# Refining an Antibody Fv Against Dynein Light Chain Tctex-type 1

The target is dynein light chain Tctex-type 1: MDENLNSIVSEETTFPVDDVSKIIKSAVEEVIERNTYQHSKVKQWSDKIVEQVLNHLKDLNKSFKYITTCVIMQKNGAGFHTASSCFWDPATDGSCTVRWENKSMYCIISVFGLAI

The starting antibody Fv, with each chain numbered sequentially from its first residue: VH: DVQLQESGPSLVKPSQTLSLTCSVTGDSITYKYWSWIRKFPGNRLEYMGYVIYGNITSYNPSLKSRISITRDTSKNQYYLDLNSVTTEDTATYYCANLGRGYWGQGTLVTVSA VL: DIVLTQSPATLSVTPGNSVSLSCRASQSVGGFLHWYQQKSHESPRLLIKAADTLESGIPSRFSGSGSGTDFTLSINSVETEDFGMYFCQQSEKTNKTFGGGTKLEIK

Everything reported here, structures and outcomes alike, is computed by a model; none of it has been measured.

## Step 1: light-chain Glu92Ala

The first substitution shortens an acidic side chain in the third light-chain CDR loop to a methyl group. The incumbent is the starting design, which the model cannot place on the target with confidence, so no contact can be assigned to Glu92.

Following Glu92Ala, the target is predicted to be bound worse than by the incumbent, which stays in place. The variant has no reliable placement either. Alanine removes a negative charge, and that may matter on a target surface containing lysines, but no contacts are available to test the idea.

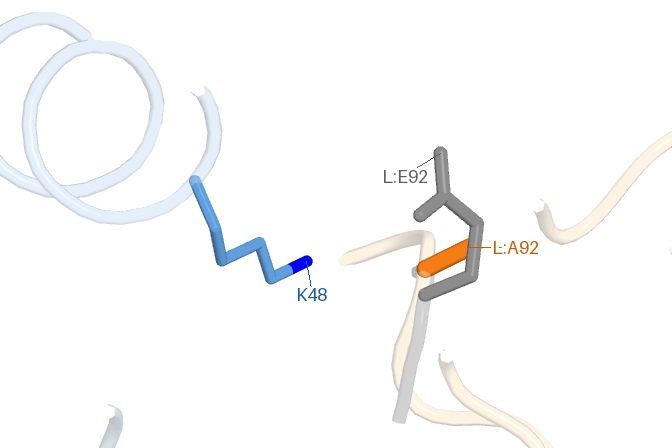
Light-chain Glu92Ala near the target's Lys48, with the old side chain in gray, the new one in orange and the target residue in blue. These views use one predicted model apiece and draw its polar contacts as dashes; some don't hold up in repeat predictions, and the text doesn't count them.

## Step 2: heavy-chain Tyr50Ile

Tyr50 lies in the second heavy-chain CDR loop. Isoleucine keeps the position hydrophobic but removes both the aromatic ring and its hydroxyl group. The incumbent still lacks a dependable pose, so the tyrosine's partners are unknown.

Heavy-chain Tyr50Ile on the target: a probable impairment, by the model's estimate. The starting design remains the incumbent. The variant is not placed confidently, and the contacts offer no explanation. Losing a side chain that can both stack and hydrogen-bond is a reasonable suspicion, no more.

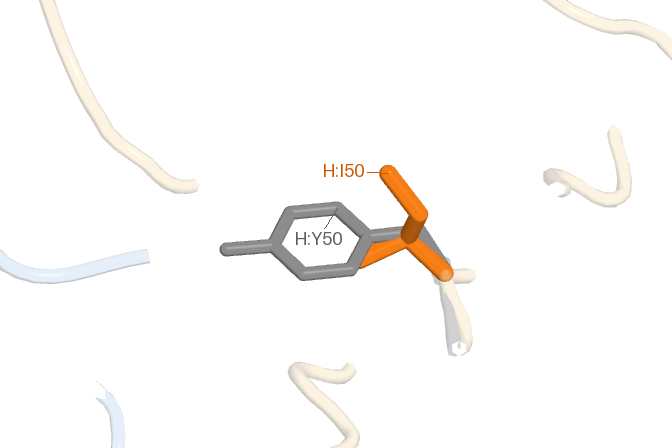
Heavy-chain Tyr50Ile, with the old binder laid onto the new pose and no target residue close enough to be drawn.

## Step 3: heavy-chain Tyr33Lys and Tyr53Leu

Two tyrosines change together. Tyr33, in the first heavy-chain CDR loop, becomes a positively charged lysine; Tyr53, in the second, becomes a purely hydrophobic leucine. Neither tyrosine has an assignable contact in the incumbent.

Carrying both substitutions, the binder is predicted to attach to the target less firmly, and the starting design is kept. The variant, too, lacks a trustworthy pose. Because the changes arrive as a pair, the loss cannot be assigned to either one, and the contacts do not explain it.

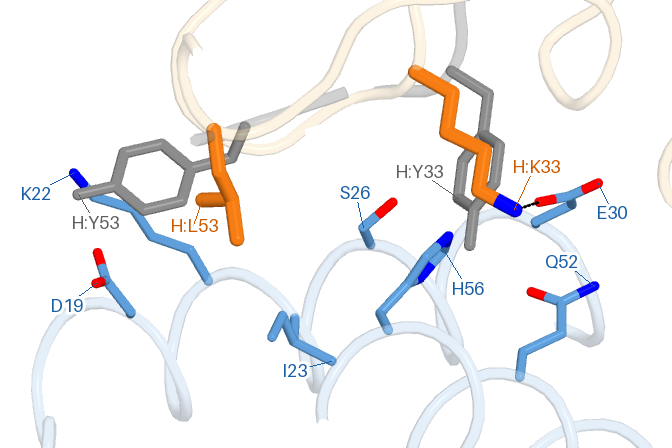
Heavy-chain Tyr33Lys and Tyr53Leu, shown with the target's Asp19, Lys22, Ile23, Ser26, Glu30, Gln52 and His56.

## Step 4: heavy-chain Tyr33Met

Position 33 of the heavy chain returns, this time alone. Methionine is hydrophobic and uncharged, and it lacks tyrosine's ring and hydroxyl. The tyrosine's own contacts remain undefined in the incumbent.

Following Tyr33Met, the target is predicted to be bound better than by the incumbent, and the methionine design takes its place. The model now places Met33 against the target's helical Glu30. A slimmer hydrophobic side chain may settle more easily here than a bulky phenol, although the missing earlier pose prevents a direct comparison.

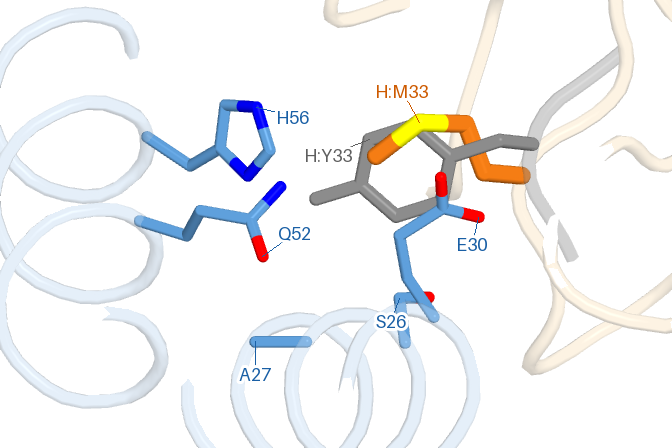
Heavy-chain Tyr33Met, shown with the target's Ser26, Ala27, Glu30, Gln52 and His56.

## Step 5: heavy-chain Ile56Phe

Ile56 sits in the second heavy-chain CDR loop. In the incumbent it nestles among four helical residues of the target: Ile23, His56, Asp59 and Leu60. Phenylalanine is also hydrophobic, but larger, flat and aromatic.

Heavy-chain Ile56Phe on the target: a probable and large impairment, according to the prediction. The incumbent keeps its isoleucine. With phenylalanine, the model no longer commits to a pose, so the new contacts cannot be read. The likeliest reason is size: a site that accommodates isoleucine may have no room for the wider ring.

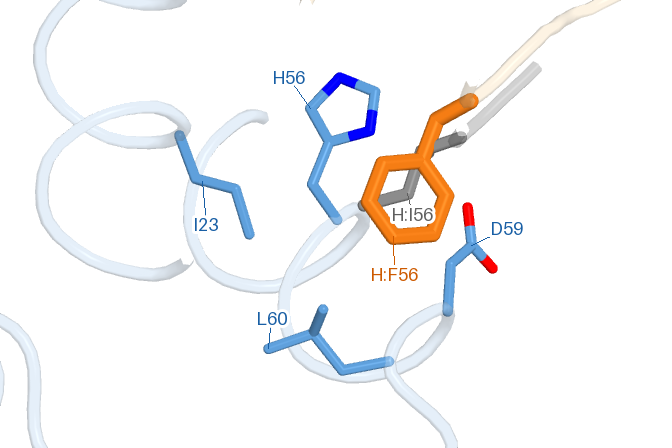
Heavy-chain Ile56Phe, shown with the target's Ile23, His56, Asp59 and Leu60.

## Step 6: heavy-chain Thr30Asp

Thr30 belongs to the first heavy-chain CDR loop. In the incumbent it only grazes the target's Lys22. Aspartate is similar in size but carries a negative charge.

Carrying Thr30Asp, the binder is predicted to attach to the target much more firmly, and this design becomes the incumbent. Asp30 forms a salt bridge with Lys22. Elsewhere, light-chain Phe32 gains packing against the target's Trp45, and light-chain Lys96 a salt bridge with Glu30. In exchange, heavy-chain Lys32 loses a salt bridge with Glu29, and heavy-chain Tyr53 a hydrogen bond to Asp18. The attraction between opposite charges at Lys22 probably contributes to the gain.

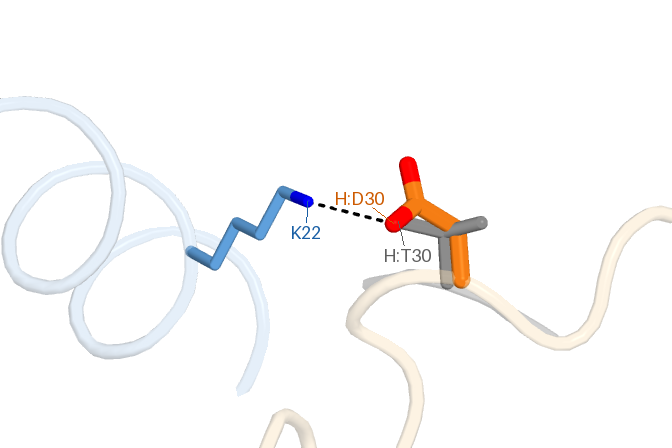
Heavy-chain Thr30Asp facing the target's Lys22.

## Step 7: light-chain Gly31Arg and Thr53Asn

Two light-chain positions change at once. Gly31, in the first CDR loop, makes a backbone hydrogen bond to the target's Gln44; arginine adds a long, positive side chain there. Thr53, in the second loop, hydrogen-bonds to the target's Gln38 and Lys41; asparagine is polar too, but ends in an amide.

Following these substitutions, the target is predicted to be bound far worse than by the incumbent, which is retained. The confident pose disappears, so neither new residue has readable contacts. Added positive charge near a lysine-bearing surface could be unhelpful, but the pair cannot be separated.

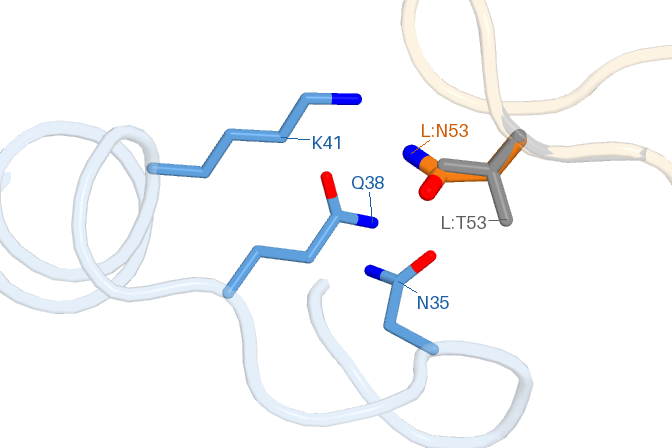
Light-chain Thr53Asn, with the variant laid onto the earlier design's pose beside the target's Asn35, Gln38 and Lys41.

## Step 8: light-chain Asp52Tyr

Asp52, in the second light-chain CDR loop, holds a salt bridge with the target's Lys41. Tyrosine gives up the negative charge for an aromatic ring.

Light-chain Asp52Tyr on the target: a probable impairment, as modelled. The incumbent keeps aspartate. Tyr52 does lie against Lys41, but the salt bridge is gone, and so are two neighboring hydrogen bonds to the same lysine, one from the backbone of light-chain Ala50 and one from light-chain Thr53. Packing seems a poor substitute for charge pairing at this lysine.

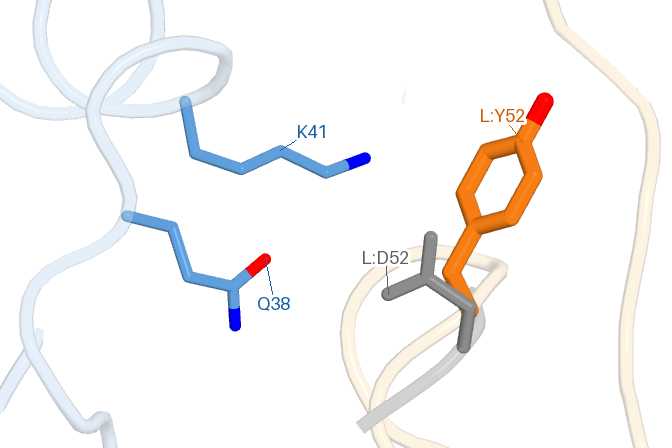
Light-chain Asp52Tyr, shown with the target's Gln38 and Lys41.

## Step 9: heavy-chain Met33Ile and Ile56Thr

Both heavy-chain positions have appeared before. Met33 packs against the target's Glu30, while Ile56 rests on Ile23, His56 and Asp59. The first substitution exchanges a flexible hydrophobic chain for a branched one; the second replaces a hydrophobic side chain with a smaller, more polar one.

Carrying both, the binder is predicted to attach to the target far less firmly, so the incumbent stands. No reliable pose survives. Threonine offers less hydrophobic surface at position 56, a plausible part of the loss, but the pairing leaves the share of each change unresolved.

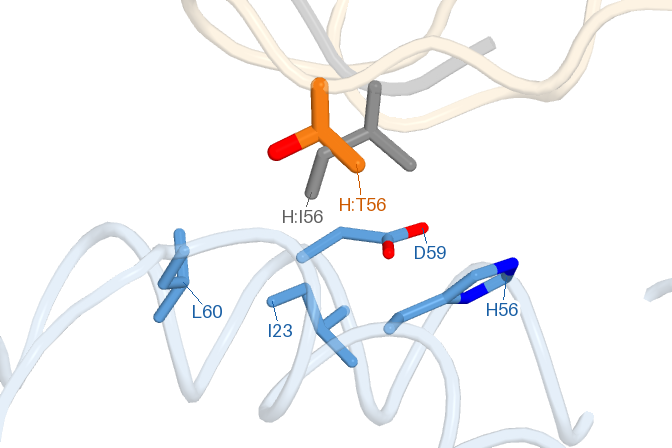
Heavy-chain Ile56Thr, shown with the target's Ile23, His56, Asp59 and Leu60.

## Step 10: light-chain Gly30Leu

Gly30, in the first light-chain CDR loop, has only a marginal contact with the target's Gln44. Leucine supplies a hydrophobic side chain where there was none.

Following Gly30Leu, the target is predicted to be bound about as well as by the incumbent, which therefore stays unchanged. Leu30 does pack against Gln44, but light-chain Thr53 loses its hydrogen bond to Lys41. The gain and the loss may roughly cancel.

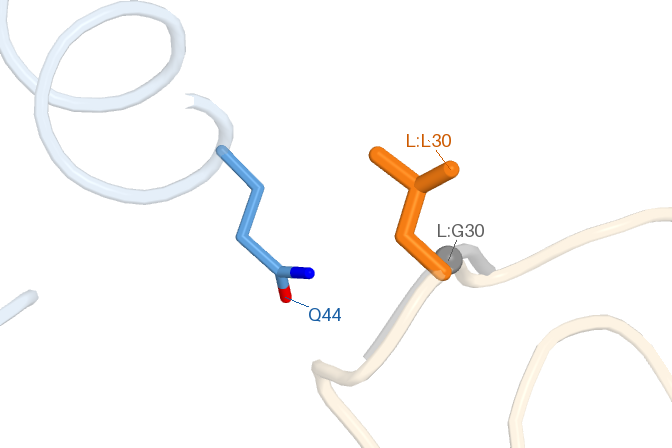
Light-chain Gly30Leu beside the target's Gln44.

## Step 11: light-chain Gly31Tyr

The neighboring glycine, Gly31, touches the target through a backbone hydrogen bond to Gln44. Tyrosine adds a large aromatic side chain without adding charge.

Light-chain Gly31Tyr on the target: a probable improvement, in the model's view, and the new incumbent. Tyr31 packs against both Lys41 and Gln44 while its backbone keeps the hydrogen bond to Gln44. The extra contact surface likely helps. Being uncharged, tyrosine also avoids the repulsion that arginine might meet near Lys41.

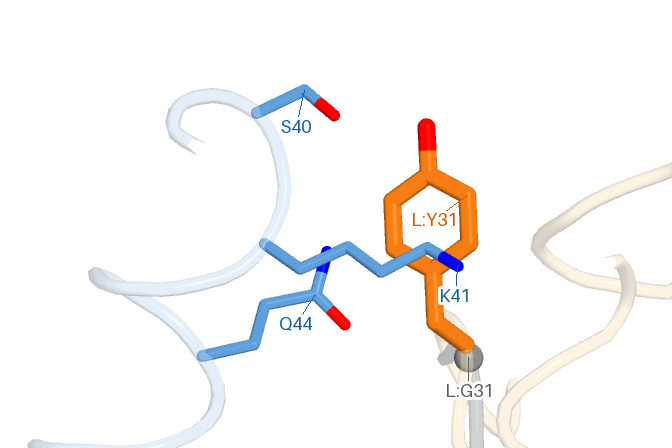
Light-chain Gly31Tyr, shown with the target's Ser40, Lys41 and Gln44.

## Step 12: heavy-chain Lys32Arg

Lys32, in the first heavy-chain CDR loop, makes only light contact with the target's Ser26 and Glu29. Arginine keeps the positive charge on a larger side chain.

Carrying Lys32Arg, the binder is predicted to attach to the target less firmly, and lysine is retained. Yet Arg32 packs against Glu29 and forms a salt bridge with it, while heavy-chain Asp30 gains packing on Lys22 and heavy-chain Ile56 on Leu60. The one listed loss is the backbone hydrogen bond from heavy-chain Tyr31 to Ser26. These contacts, mostly gains, do not account for the result.

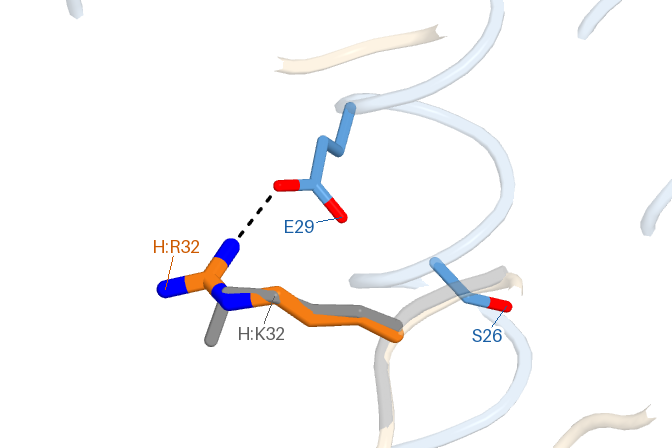
Heavy-chain Lys32Arg, shown with the target's Ser26 and Glu29.

## Step 13: heavy-chain Arg100Glu and light-chain Asp52Gln

Arg100, in the third heavy-chain CDR loop, packs against the target's Glu29 and Glu33 and forms a salt bridge with Glu29. Glutamate reverses its charge. On the light chain, Asp52 again pairs with Lys41; glutamine removes that charge.

Following these substitutions, the target is predicted to be bound far worse than by the incumbent, which remains. Glu100 now sits near Glu29, a like charge, though it gains a salt bridge and a backbone hydrogen bond with Arg34. Gln52 barely reaches Lys41, and the backbone hydrogen bond from heavy-chain Gly99 to Glu30 is lost. Disrupted charge pairing is the likely theme, with the two contributions inseparable.

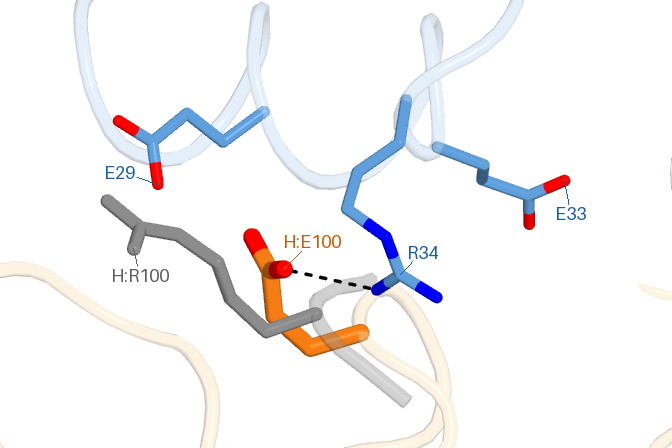
Heavy-chain Arg100Glu, shown with the target's Glu29, Glu33 and Arg34.

## Step 14: heavy-chain Gly99Ala and light-chain Glu55Leu

Gly99, beside Arg100, makes a backbone hydrogen bond to the target's Glu30; alanine adds one methyl group. Glu55, in the second light-chain CDR loop, forms a salt bridge with the target's Arg34; leucine is hydrophobic and uncharged.

The pair on the target: a probable improvement, by prediction, and it becomes the incumbent. Ala99 packs against Glu30 in place of the hydrogen bond, and Leu55 packs against Arg34 in place of the salt bridge. Heavy-chain Arg100 gains a backbone hydrogen bond to Arg34, and the side chain of light-chain Lys49 one to the backbone of Glu33. These new bonds may offset what is lost, but neither substitution can claim the gain alone.

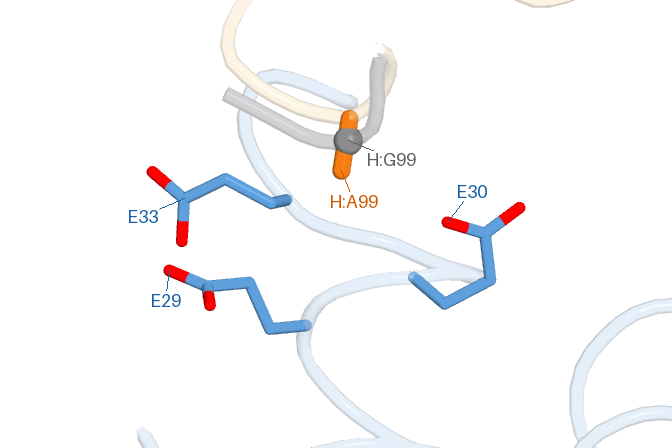
Heavy-chain Gly99Ala, shown with the target's Glu29, Glu30 and Glu33.

## Step 15: heavy-chain Arg100His and light-chain Asp52Tyr

Arg100 now has a salt bridge with Glu29, packing on Glu33 and a backbone hydrogen bond to Arg34. Histidine is smaller and less reliably charged. Light-chain Asp52 hydrogen-bonds to Gln38 and pairs with Lys41; tyrosine is the replacement, as in step 8.

Carrying both, the binder is predicted to attach to the target less firmly, and the incumbent holds. His100 keeps the packing and backbone bond, but has a hydrogen bond to Glu29 instead of a salt bridge. Tyr52 packs on Gln38 and Lys41 and hydrogen-bonds to Ser40. Heavy-chain Lys32 gains a salt bridge with Glu29, while light-chain Lys49 loses its packing on Arg34. Weaker charge pairing is again the probable reason, shared between the two sites.

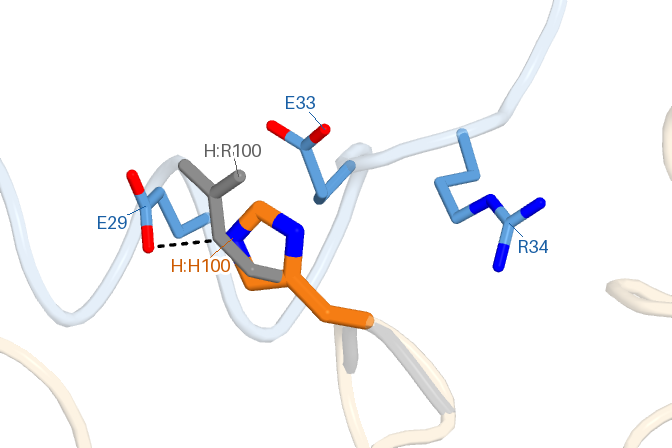
Heavy-chain Arg100His, shown with the target's Glu29, Glu33 and Arg34.

## The resulting design

The best design is the one from step 14. It carries heavy-chain Thr30Asp, Tyr33Met and Gly99Ala, with light-chain Gly31Tyr and Glu55Leu. It is predicted to bind far better than the starting antibody, through an interface the model now places confidently.

The final sequence: VH: DVQLQESGPSLVKPSQTLSLTCSVTGDSIDYKMWSWIRKFPGNRLEYMGYVIYGNITSYNPSLKSRISITRDTSKNQYYLDLNSVTTEDTATYYCANLARGYWGQGTLVTVSA VL: DIVLTQSPATLSVTPGNSVSLSCRASQSVGYFLHWYQQKSHESPRLLIKAADTLLSGIPSRFSGSGSGTDFTLSINSVETEDFGMYFCQQSEKTNKTFGGGTKLEIK

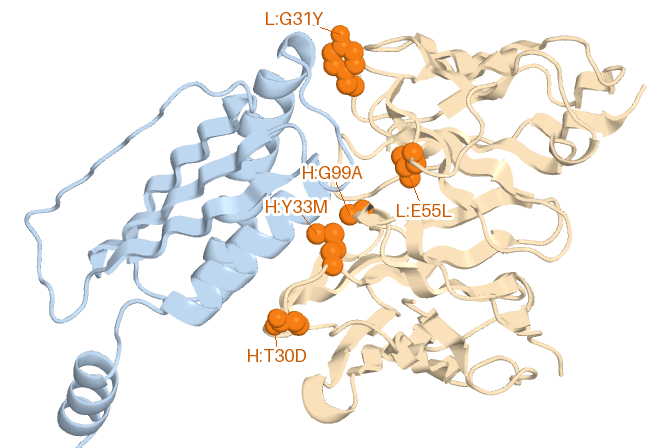
The whole final complex, with the target in pale blue, the binder in pale orange and the side chains that differ from the start as orange spheres.

## What this target wants from a binder

The predictions favor a binder that matches the target's charges while fitting hydrophobic side chains between them. On the heavy chain, an acid at position 30 suits Lys22, the clearest single gain. Arginine at position 100 suits Glu29; glutamate and histidine both fare worse there, though each was tried alongside a change at light-chain position 52. That light-chain position favors aspartate, facing Lys41: tyrosine alone is predicted to weaken binding, and the pairs containing glutamine or tyrosine agree. Light-chain Glu92 forms a salt bridge with Lys48 in the final model, in keeping with the predicted cost of alanine.

Hydrophobic contacts need the right size. Heavy-chain position 56 favors isoleucine against Ile23, His56 and Asp59; phenylalanine is predicted to be much worse, and threonine fails in a pair. Methionine suits position 33 beside Glu30. Tyrosine suits heavy-chain position 50, where it packs on and hydrogen-bonds to the target's His56, and light-chain position 31, across Lys41 and Gln44. Alanine at heavy-chain 99 and leucine at light-chain 55 are supported only as a pair.

What to avoid, on these predictions, is removing or reversing a charge that already has a partner, or resizing the side chain at heavy-chain position 56. Added contacts are no guarantee either: leucine at light-chain position 30 brings no predicted gain, and arginine at heavy-chain position 32 is predicted to do worse than lysine despite its salt bridge.